# Reviewing a nanobody against a Bacillota PRD domain-containing protein

The target is a PRD domain-containing protein from Bacillota, possibly a single domain of it. The nanobody's site is largely helical, with flanking loops.

Target sequence: MLQELVKFFSLEGIANRLNFLNPDIVMNEVETAISKYENYYHFTLNGRIKLNLYMHTALMMERLFLSRTEKAEELPYKLTDEQEEFYYVSRSIFQSMEMKYNFKVNAYELSLLYELMGPNINK

Starting nanobody: QVQLVETGGGLVQAGGSLRLSCAASGNIRGILNMGWYRQAPGKQRELVAAIFLFGDTDYADSVQGRFTISRDNAKNAVYLQMNSLTPEDTAVYFCNAVKLTRFSSLEEEPYWGQGTQVTVSS

Folding the sequences together gives this model.
Amino acid sequence: MLQELVKFFSLEGIANRLNFLNPDIVMNEVETAISKYENYYHFTLNGRIKLNLYMHTALMMERLFLSRTEKAEELPYKLTDEQEEFYYVSRSIFQSMEMKYNFKVNAYELSLLYELMGPNINK
Amino acid sequence: QVQLVETGGGLVQAGGSLRLSCAASGNIRGILNMGWYRQAPGKQRELVAAIFLFGDTDYADSVQGRFTISRDNAKNAVYLQMNSLTPEDTAVYFCNAVKLTRFSSLEEEPYWGQGTQVTVSS
């Protein structure tokens, strides 16, 4: 029941924030991605963090979809072993979505996702 | 350095089936996906099927419903079951792996097998 409320509020928030992407499609992809993280790292995100993650990931998808010709970004250079694993897992989670919708998640966006999920994967 | 070894190609009559196998060895840490591409004479190499770390698959429209990609993580191998073959499926089939080689910049490199010939006669 709590998970259904998180989904409901996330879809409503996404629908209100997206300017170019279909909210239902984005929510489905984001839900799938978050579920893969939870399964891989063996945790369940609390509702507040999960809501923030849904919103952040949906906005990330729209930014990347719109930023086809963006200039080179500054990237983090010295990753810990945990960060390297997170980047590998994240790259793997988003890869089919990237092929399907023709965008590419970059290292900067993964650093932001890591900040959101880090406390839960560090336990 | 990843080494990819394909097996299973050959000659088959139209309507027949073949199963391609590809095993990865060497430094396989960081492989994001594996799959199959094919190249017919005078044409560009095209994606046939890919399978990703978490099990998602992607198929070219021309093979959807006839070909099935699968994976054996214990053997670091992928398989392509090809059914209902037609002469248009005649090509050299290449195993492919994409590996994350630099995590901080998300640099990826493709690796290729030597290819295996698939010939479908009418």

All structures and outcomes here are computed from models of the interface, not measured. Numbering is sequential along each chain rather than by an antibody scheme.

At the start, CDR1 lies over target Tyr88, CDR2 reaches target Lys36, Tyr40 and Ser92, and CDR3 meets target Glu84, Arg91 and Leu110. Each round makes replacements in the parent, the best design so far.

## Round 1: F103R/L106D

With F103R/L106D in place, predicted binding is far weaker than for the parent. In the parent's CDR3, Phe103 rests against target Glu84 and Tyr88, and Leu106 against target Tyr87, Asn106, Ala107 and Leu110. The variant cannot be placed reliably. Putting charges at these hydrophobic contacts is plausibly costly, though neither replacement is isolated.

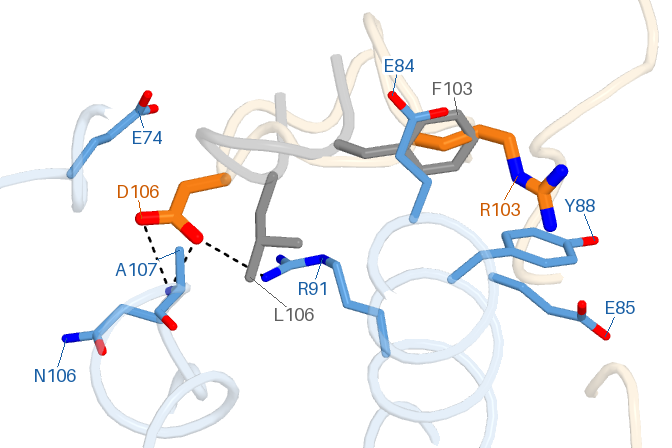
F103R/L106D, with old side chains in gray, new ones in orange and target residues, including Glu84, Tyr88 and Ala107, in blue. These views use one predicted model apiece and draw its polar contacts as dashes; only those that persist from model to model count as bonds in the text.

## Round 2: D58T/E108R

Under D58T/E108R, interaction with the target is expected to be strongly disfavoured. Binder Asp58 touches target Met99 in the parent, while Glu108 forms salt bridges with target Arg91 and Lys104. No dependable pose emerges, but an arginine facing those positive charges would probably be repelled.

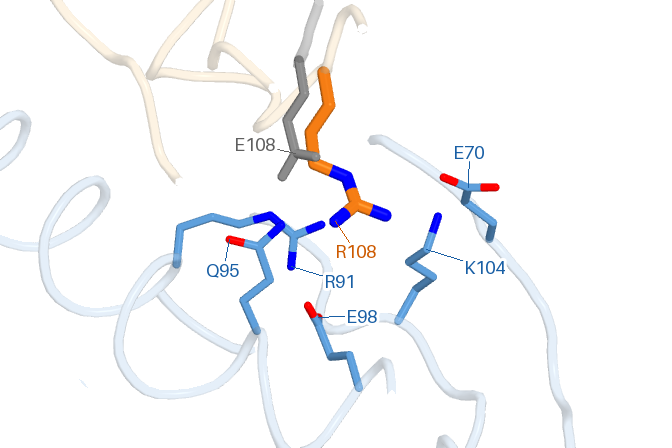
E108R with target Arg91, Gln95, Glu98 and Lys104.

## Round 3: R29Y/L32R/L106Y

Versus the parent, R29Y/L32R/L106Y is predicted to bind far worse. It removes binder Arg29, which pairs with target Glu84, and enlarges Leu106. It also puts a charge where binder Leu32 nestles among target Tyr88, Arg91, Ser92 and Gln95. Repulsion from Arg91 is one possible cause, but the variant's placement is too uncertain to tell.

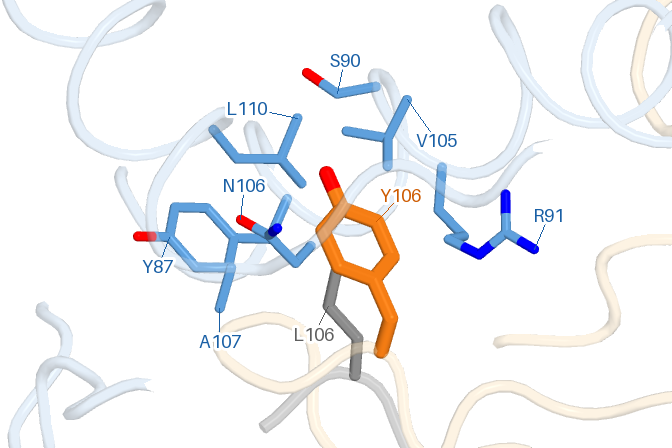
L106Y laid onto the parent's pose, with target Tyr87, Arg91 and Leu110.

## Round 4: L53P/F103L

Calculations indicate that L53P/F103L disfavours complex formation. In CDR2, proline keeps the contact of Leu53 with target Ser92 but not with Tyr88. Binder Leu103 also leaves Tyr88, touching target Glu84 and Tyr87. Less coverage of Tyr88 may explain the decline, although binder Arg29 also loses its salt bridge and Glu108 approaches the like charge of target Glu98.

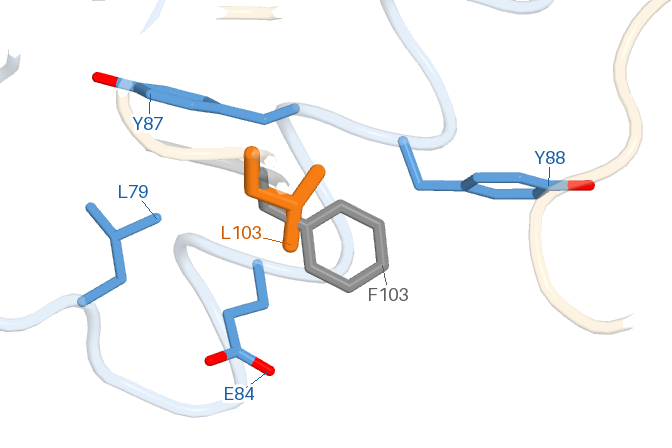
F103L with target Leu79, Glu84, Tyr87 and Tyr88.

## Round 5: F103L/S104Y/E108N

Carrying F103L/S104Y/E108N, the modelled complex appears far less stable than the parent's. CDR3 loses the Phe103 ring, gains bulk where Ser104 meets target Leu79, and gives up the charge that pairs with target Arg91 and Lys104. Without a trustworthy pose, the contacts cannot show which matters most.

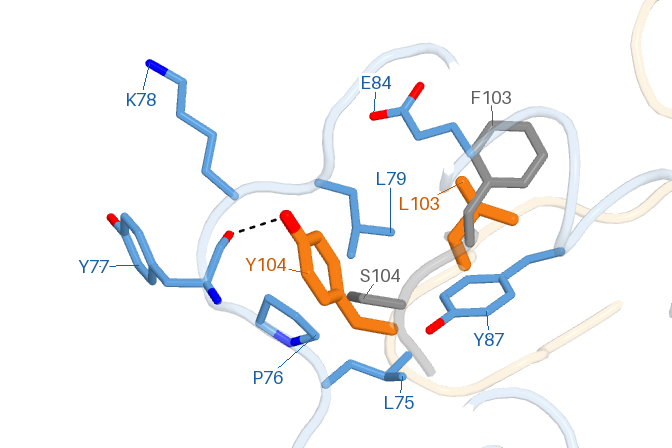
F103L/S104Y with target Leu75, Leu79, Glu84 and Tyr87.

## Round 6: F54V

With F54V, the nanobody is predicted to rank far below the parent as a binder. Phe54 in CDR2 fills a pocket lined by target Lys36, Tyr40, Val89, Ser92 and Ile93. Valine no longer reaches Tyr40 or Val89, and new backbone hydrogen bonds to Ser92 do not compensate. This lone replacement suggests that the pocket needs more hydrophobic reach than valine offers.

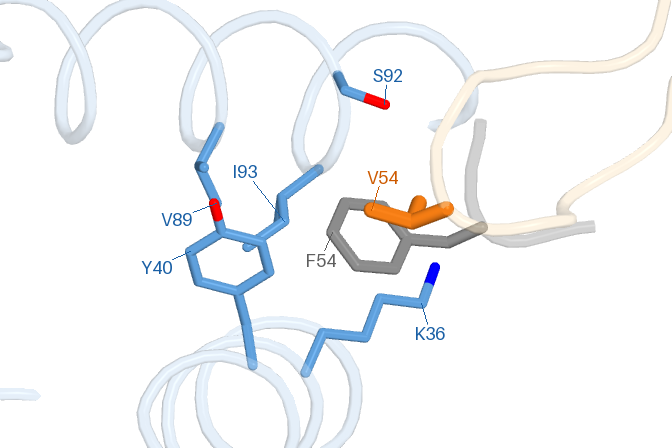
F54V with target Lys36, Tyr40, Val89, Ser92 and Ile93.

## Round 7: F103L

With F103L alone in place, computed binding is weaker than for the parent. Leucine stays against target Glu84 but loses Tyr88, and binder Arg29 again loses its salt bridge to Glu84. A compact, branched side chain seems to span this surface less well than the ring, which could account for some of the decline in round 4.

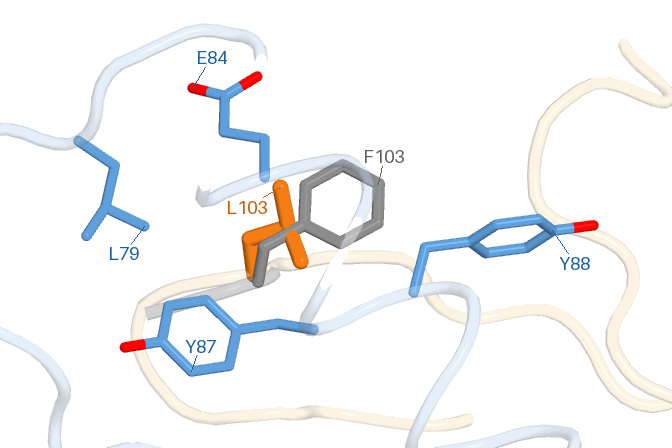
F103L with target Leu79, Glu84, Tyr87 and Tyr88.

## Round 8: G30F

Under G30F, interaction with the target is predicted to be favoured. Gly30 in CDR1 only grazes target Tyr88, whereas phenylalanine lies against it, probably burying more of its ring. Binder Ser104 trades its contact with target Leu79 for a backbone hydrogen bond with Leu75. The binder's Arg29 salt bridge disappears here too, so it seems dispensable. This variant becomes the parent.

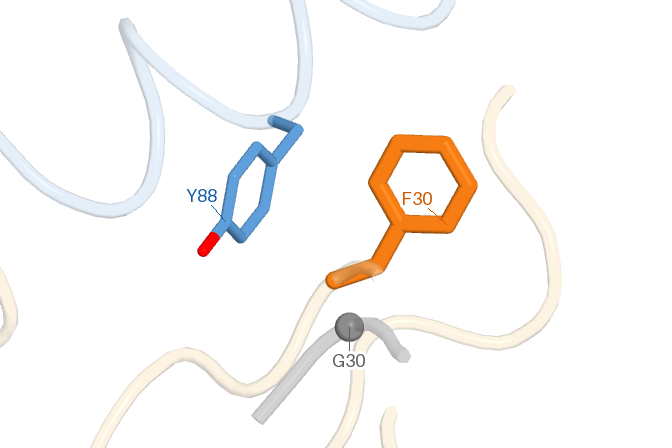
G30F with target Tyr88.

## Round 9: F30Y/L106Y

Versus the new parent, F30Y/L106Y binds worse in the predictions. Binder Tyr30 retains the contact with target Tyr88. Binder Tyr106 leaves target Tyr87 and Ala107 for Val105 and Arg91, hydrogen bonding to the latter's backbone. That shift hints that leucine fits this patch better, though the added hydroxyl at position 30 may also contribute.

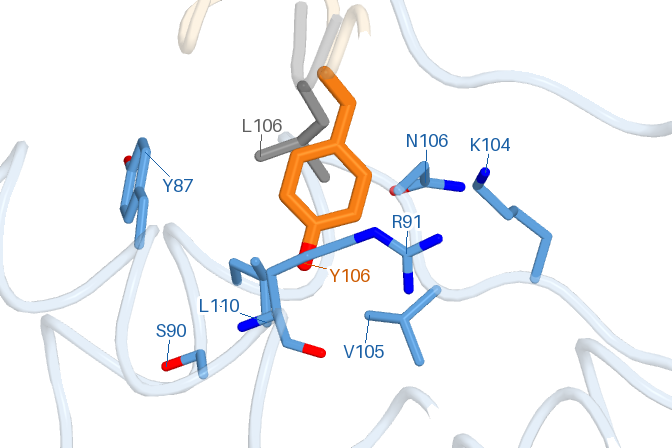
L106Y with target Tyr87, Arg91, Val105, Asn106 and Leu110.

## Round 10: F52N/L53W/F103M

Calculations indicate that F52N/L53W/F103M favours complex formation. Where binder Phe52 leans on target Gln95 and Met99, asparagine hydrogen bonds to Gln95 and the backbone of Ser92. At position 53, tryptophan exchanges target Tyr88 and Ser92 for Tyr40. Binder Phe103 touches only target Glu84 in this parent, and flexible methionine adds Tyr87. Both polar pairing and aromatic contact may help, and all three replacements are carried forward.

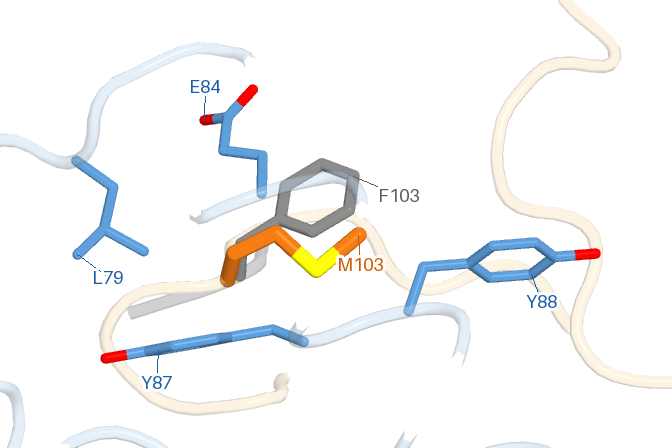
F103M with target Leu79, Glu84, Tyr87 and Tyr88.

## Round 11: F30G/W53L

Carrying F30G/W53L, the modelled complex appears less stable than the parent's. Glycine gives up the Phe30 contacts with target Glu84 and, almost entirely, Tyr88. Binder Leu53 sits against target Val89 and Ser92 instead of Tyr40. The two large rings appear useful as a pair, but the share belonging to Trp53 is unresolved.

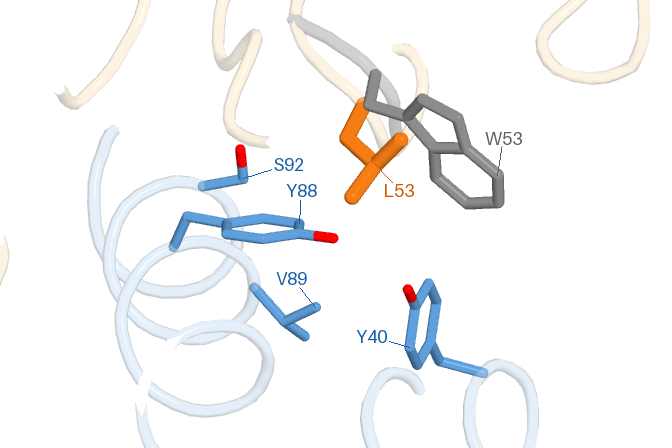
W53L with target Tyr40, Tyr88, Val89 and Ser92.

## Round 12: W53L/M103Y

With W53L/M103Y, the nanobody is expected to rank below the parent as a binder. Binder Leu53 again misses target Tyr40, lying on Tyr88 and Ser92, while Tyr103 keeps target Glu84 but loses Tyr87. A second decline involving W53L supports a role for the Tyr40 contact without isolating it.

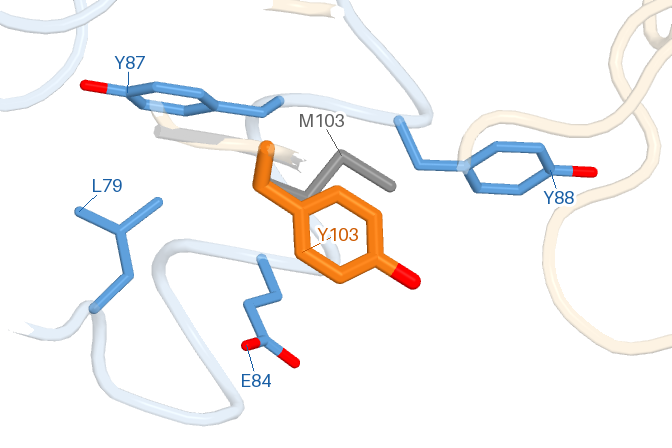
M103Y with target Leu79, Glu84, Tyr87 and Tyr88.

## Round 13: L32S/S104F

With L32S/S104F in place, predicted binding is far weaker than for the parent. Serine removes the hydrophobic bulk that binder Leu32 sets against target Arg91, Ser92 and Gln95. Phenylalanine replaces the small Ser104, which hydrogen bonds with target Glu74 and the Leu75 backbone. A cavity in one place and crowding in the other are plausible, but no reliable pose confirms either.

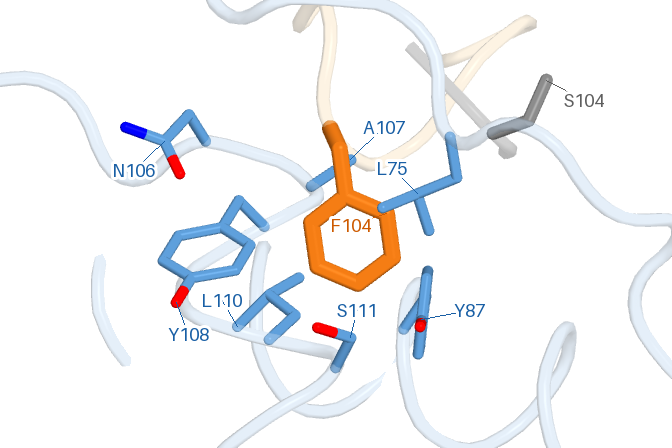
S104F laid onto the parent's pose, with target Leu75, Tyr87, Ala107 and Leu110.

## Round 14: F54I/S104D

Under F54I/S104D, interaction with the target is computed to be favoured. Binder Ile54 keeps target Lys36, Tyr40, Ser92 and Ile93 and adds Val89, which Phe54 misses in this parent. The pocket therefore seems not to require a ring. Binder Asp104 touches target Leu75 but loses the serine's hydrogen bonds, so its contacts show no obvious benefit. Elsewhere, binder Arg29 gains a salt bridge with target Asp81. Both replacements pass into the parent.

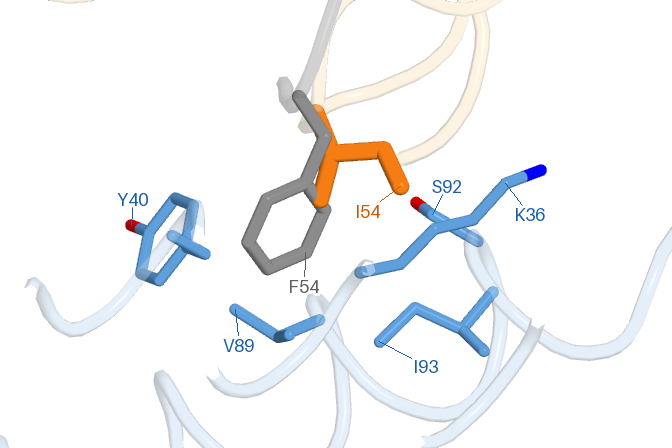
F54I, with the old binder laid onto the new pose, beside target Lys36, Tyr40, Val89 and Ile93.

## Round 15: L32F/I54V/D104N

Versus the parent, L32F/I54V/D104N is predicted to bind worse. Binder Phe32 keeps target Tyr88 and Arg91 but loses Ser92, and Val54 withdraws from target Lys36, Tyr40 and Val89. Binder Asn104 adds hydrogen bonds to the backbone of target Leu75 and Tyr77, without rescuing the variant. As in round 6, an underfilled pocket is a likely contributor.

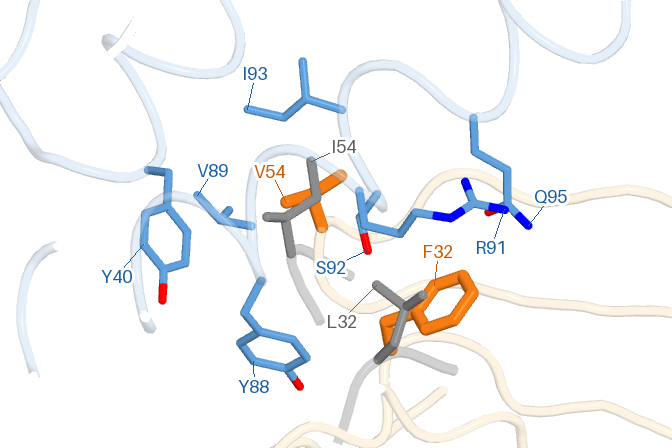
L32F/I54V with target Tyr40, Tyr88, Val89, Arg91 and Ser92.

## Round 16: R29Y/N33S/M103L

Calculations indicate that R29Y/N33S/M103L strongly disfavours complex formation. In the parent, Arg29 pairs with target Asp81, Asn33 hydrogen bonds to target Gln95, and Met103 spans target Leu79, Glu84, Tyr87 and Tyr88. Removing the charge and shortening the other two side chains could weaken all these contacts, but the variant cannot be positioned with confidence.

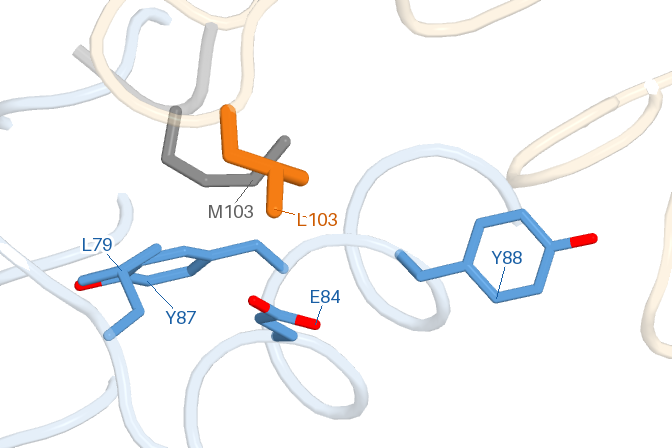
M103L with target Leu79, Glu84, Tyr87 and Tyr88.

## The resulting design: G30F/F52N/L53W/F54I/F103M/S104D

The best design is the round 14 variant, which also carries the replacements from rounds 8 and 10. It is predicted to bind far better than the start, with a confidently modelled interface.

Final sequence: QVQLVETGGGLVQAGGSLRLSCAASGNIRFILNMGWYRQAPGKQRELVAAINWIGDTDYADSVQGRFTISRDNAKNAVYLQMNSLTPEDTAVYFCNAVKLTRMDSLEEEPYWGQGTQVTVSS

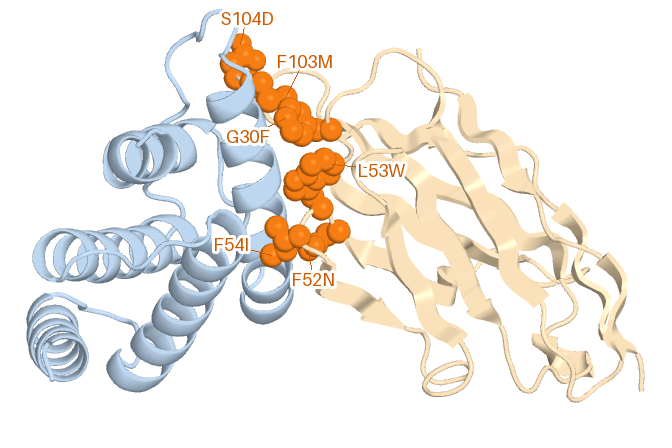
The whole final complex, with the target in pale blue, the binder in pale orange and side chains that differ from the start as orange spheres.

## What this target wants from a binder

The predictions favour hydrophobic coverage of target Tyr88 and of the pocket beside Tyr40 and Val89. Single replacements give the clearest evidence, preferring phenylalanine over glycine at binder position 30, over valine at 54 and over leucine at 103. Isoleucine at 54, methionine at 103 and tryptophan at 53 do well in combinations. Leucine is the safest choice at 32 and 106, although neither is replaced alone.

Around this core, the favoured design pairs binder Asn33 and Asn52 with target Gln95. It also sets acidic Asp56 and Glu108 against target Lys36 and Arg91, respectively.

The predictions argue against valine at 54 and leucine at 103. More tentatively, they disfavour charge or aromatic bulk at 32 and 106, rings at 104, and loss of the negative charge at 108. Extra hydrogen bonds do not appear to make up for an underfilled pocket.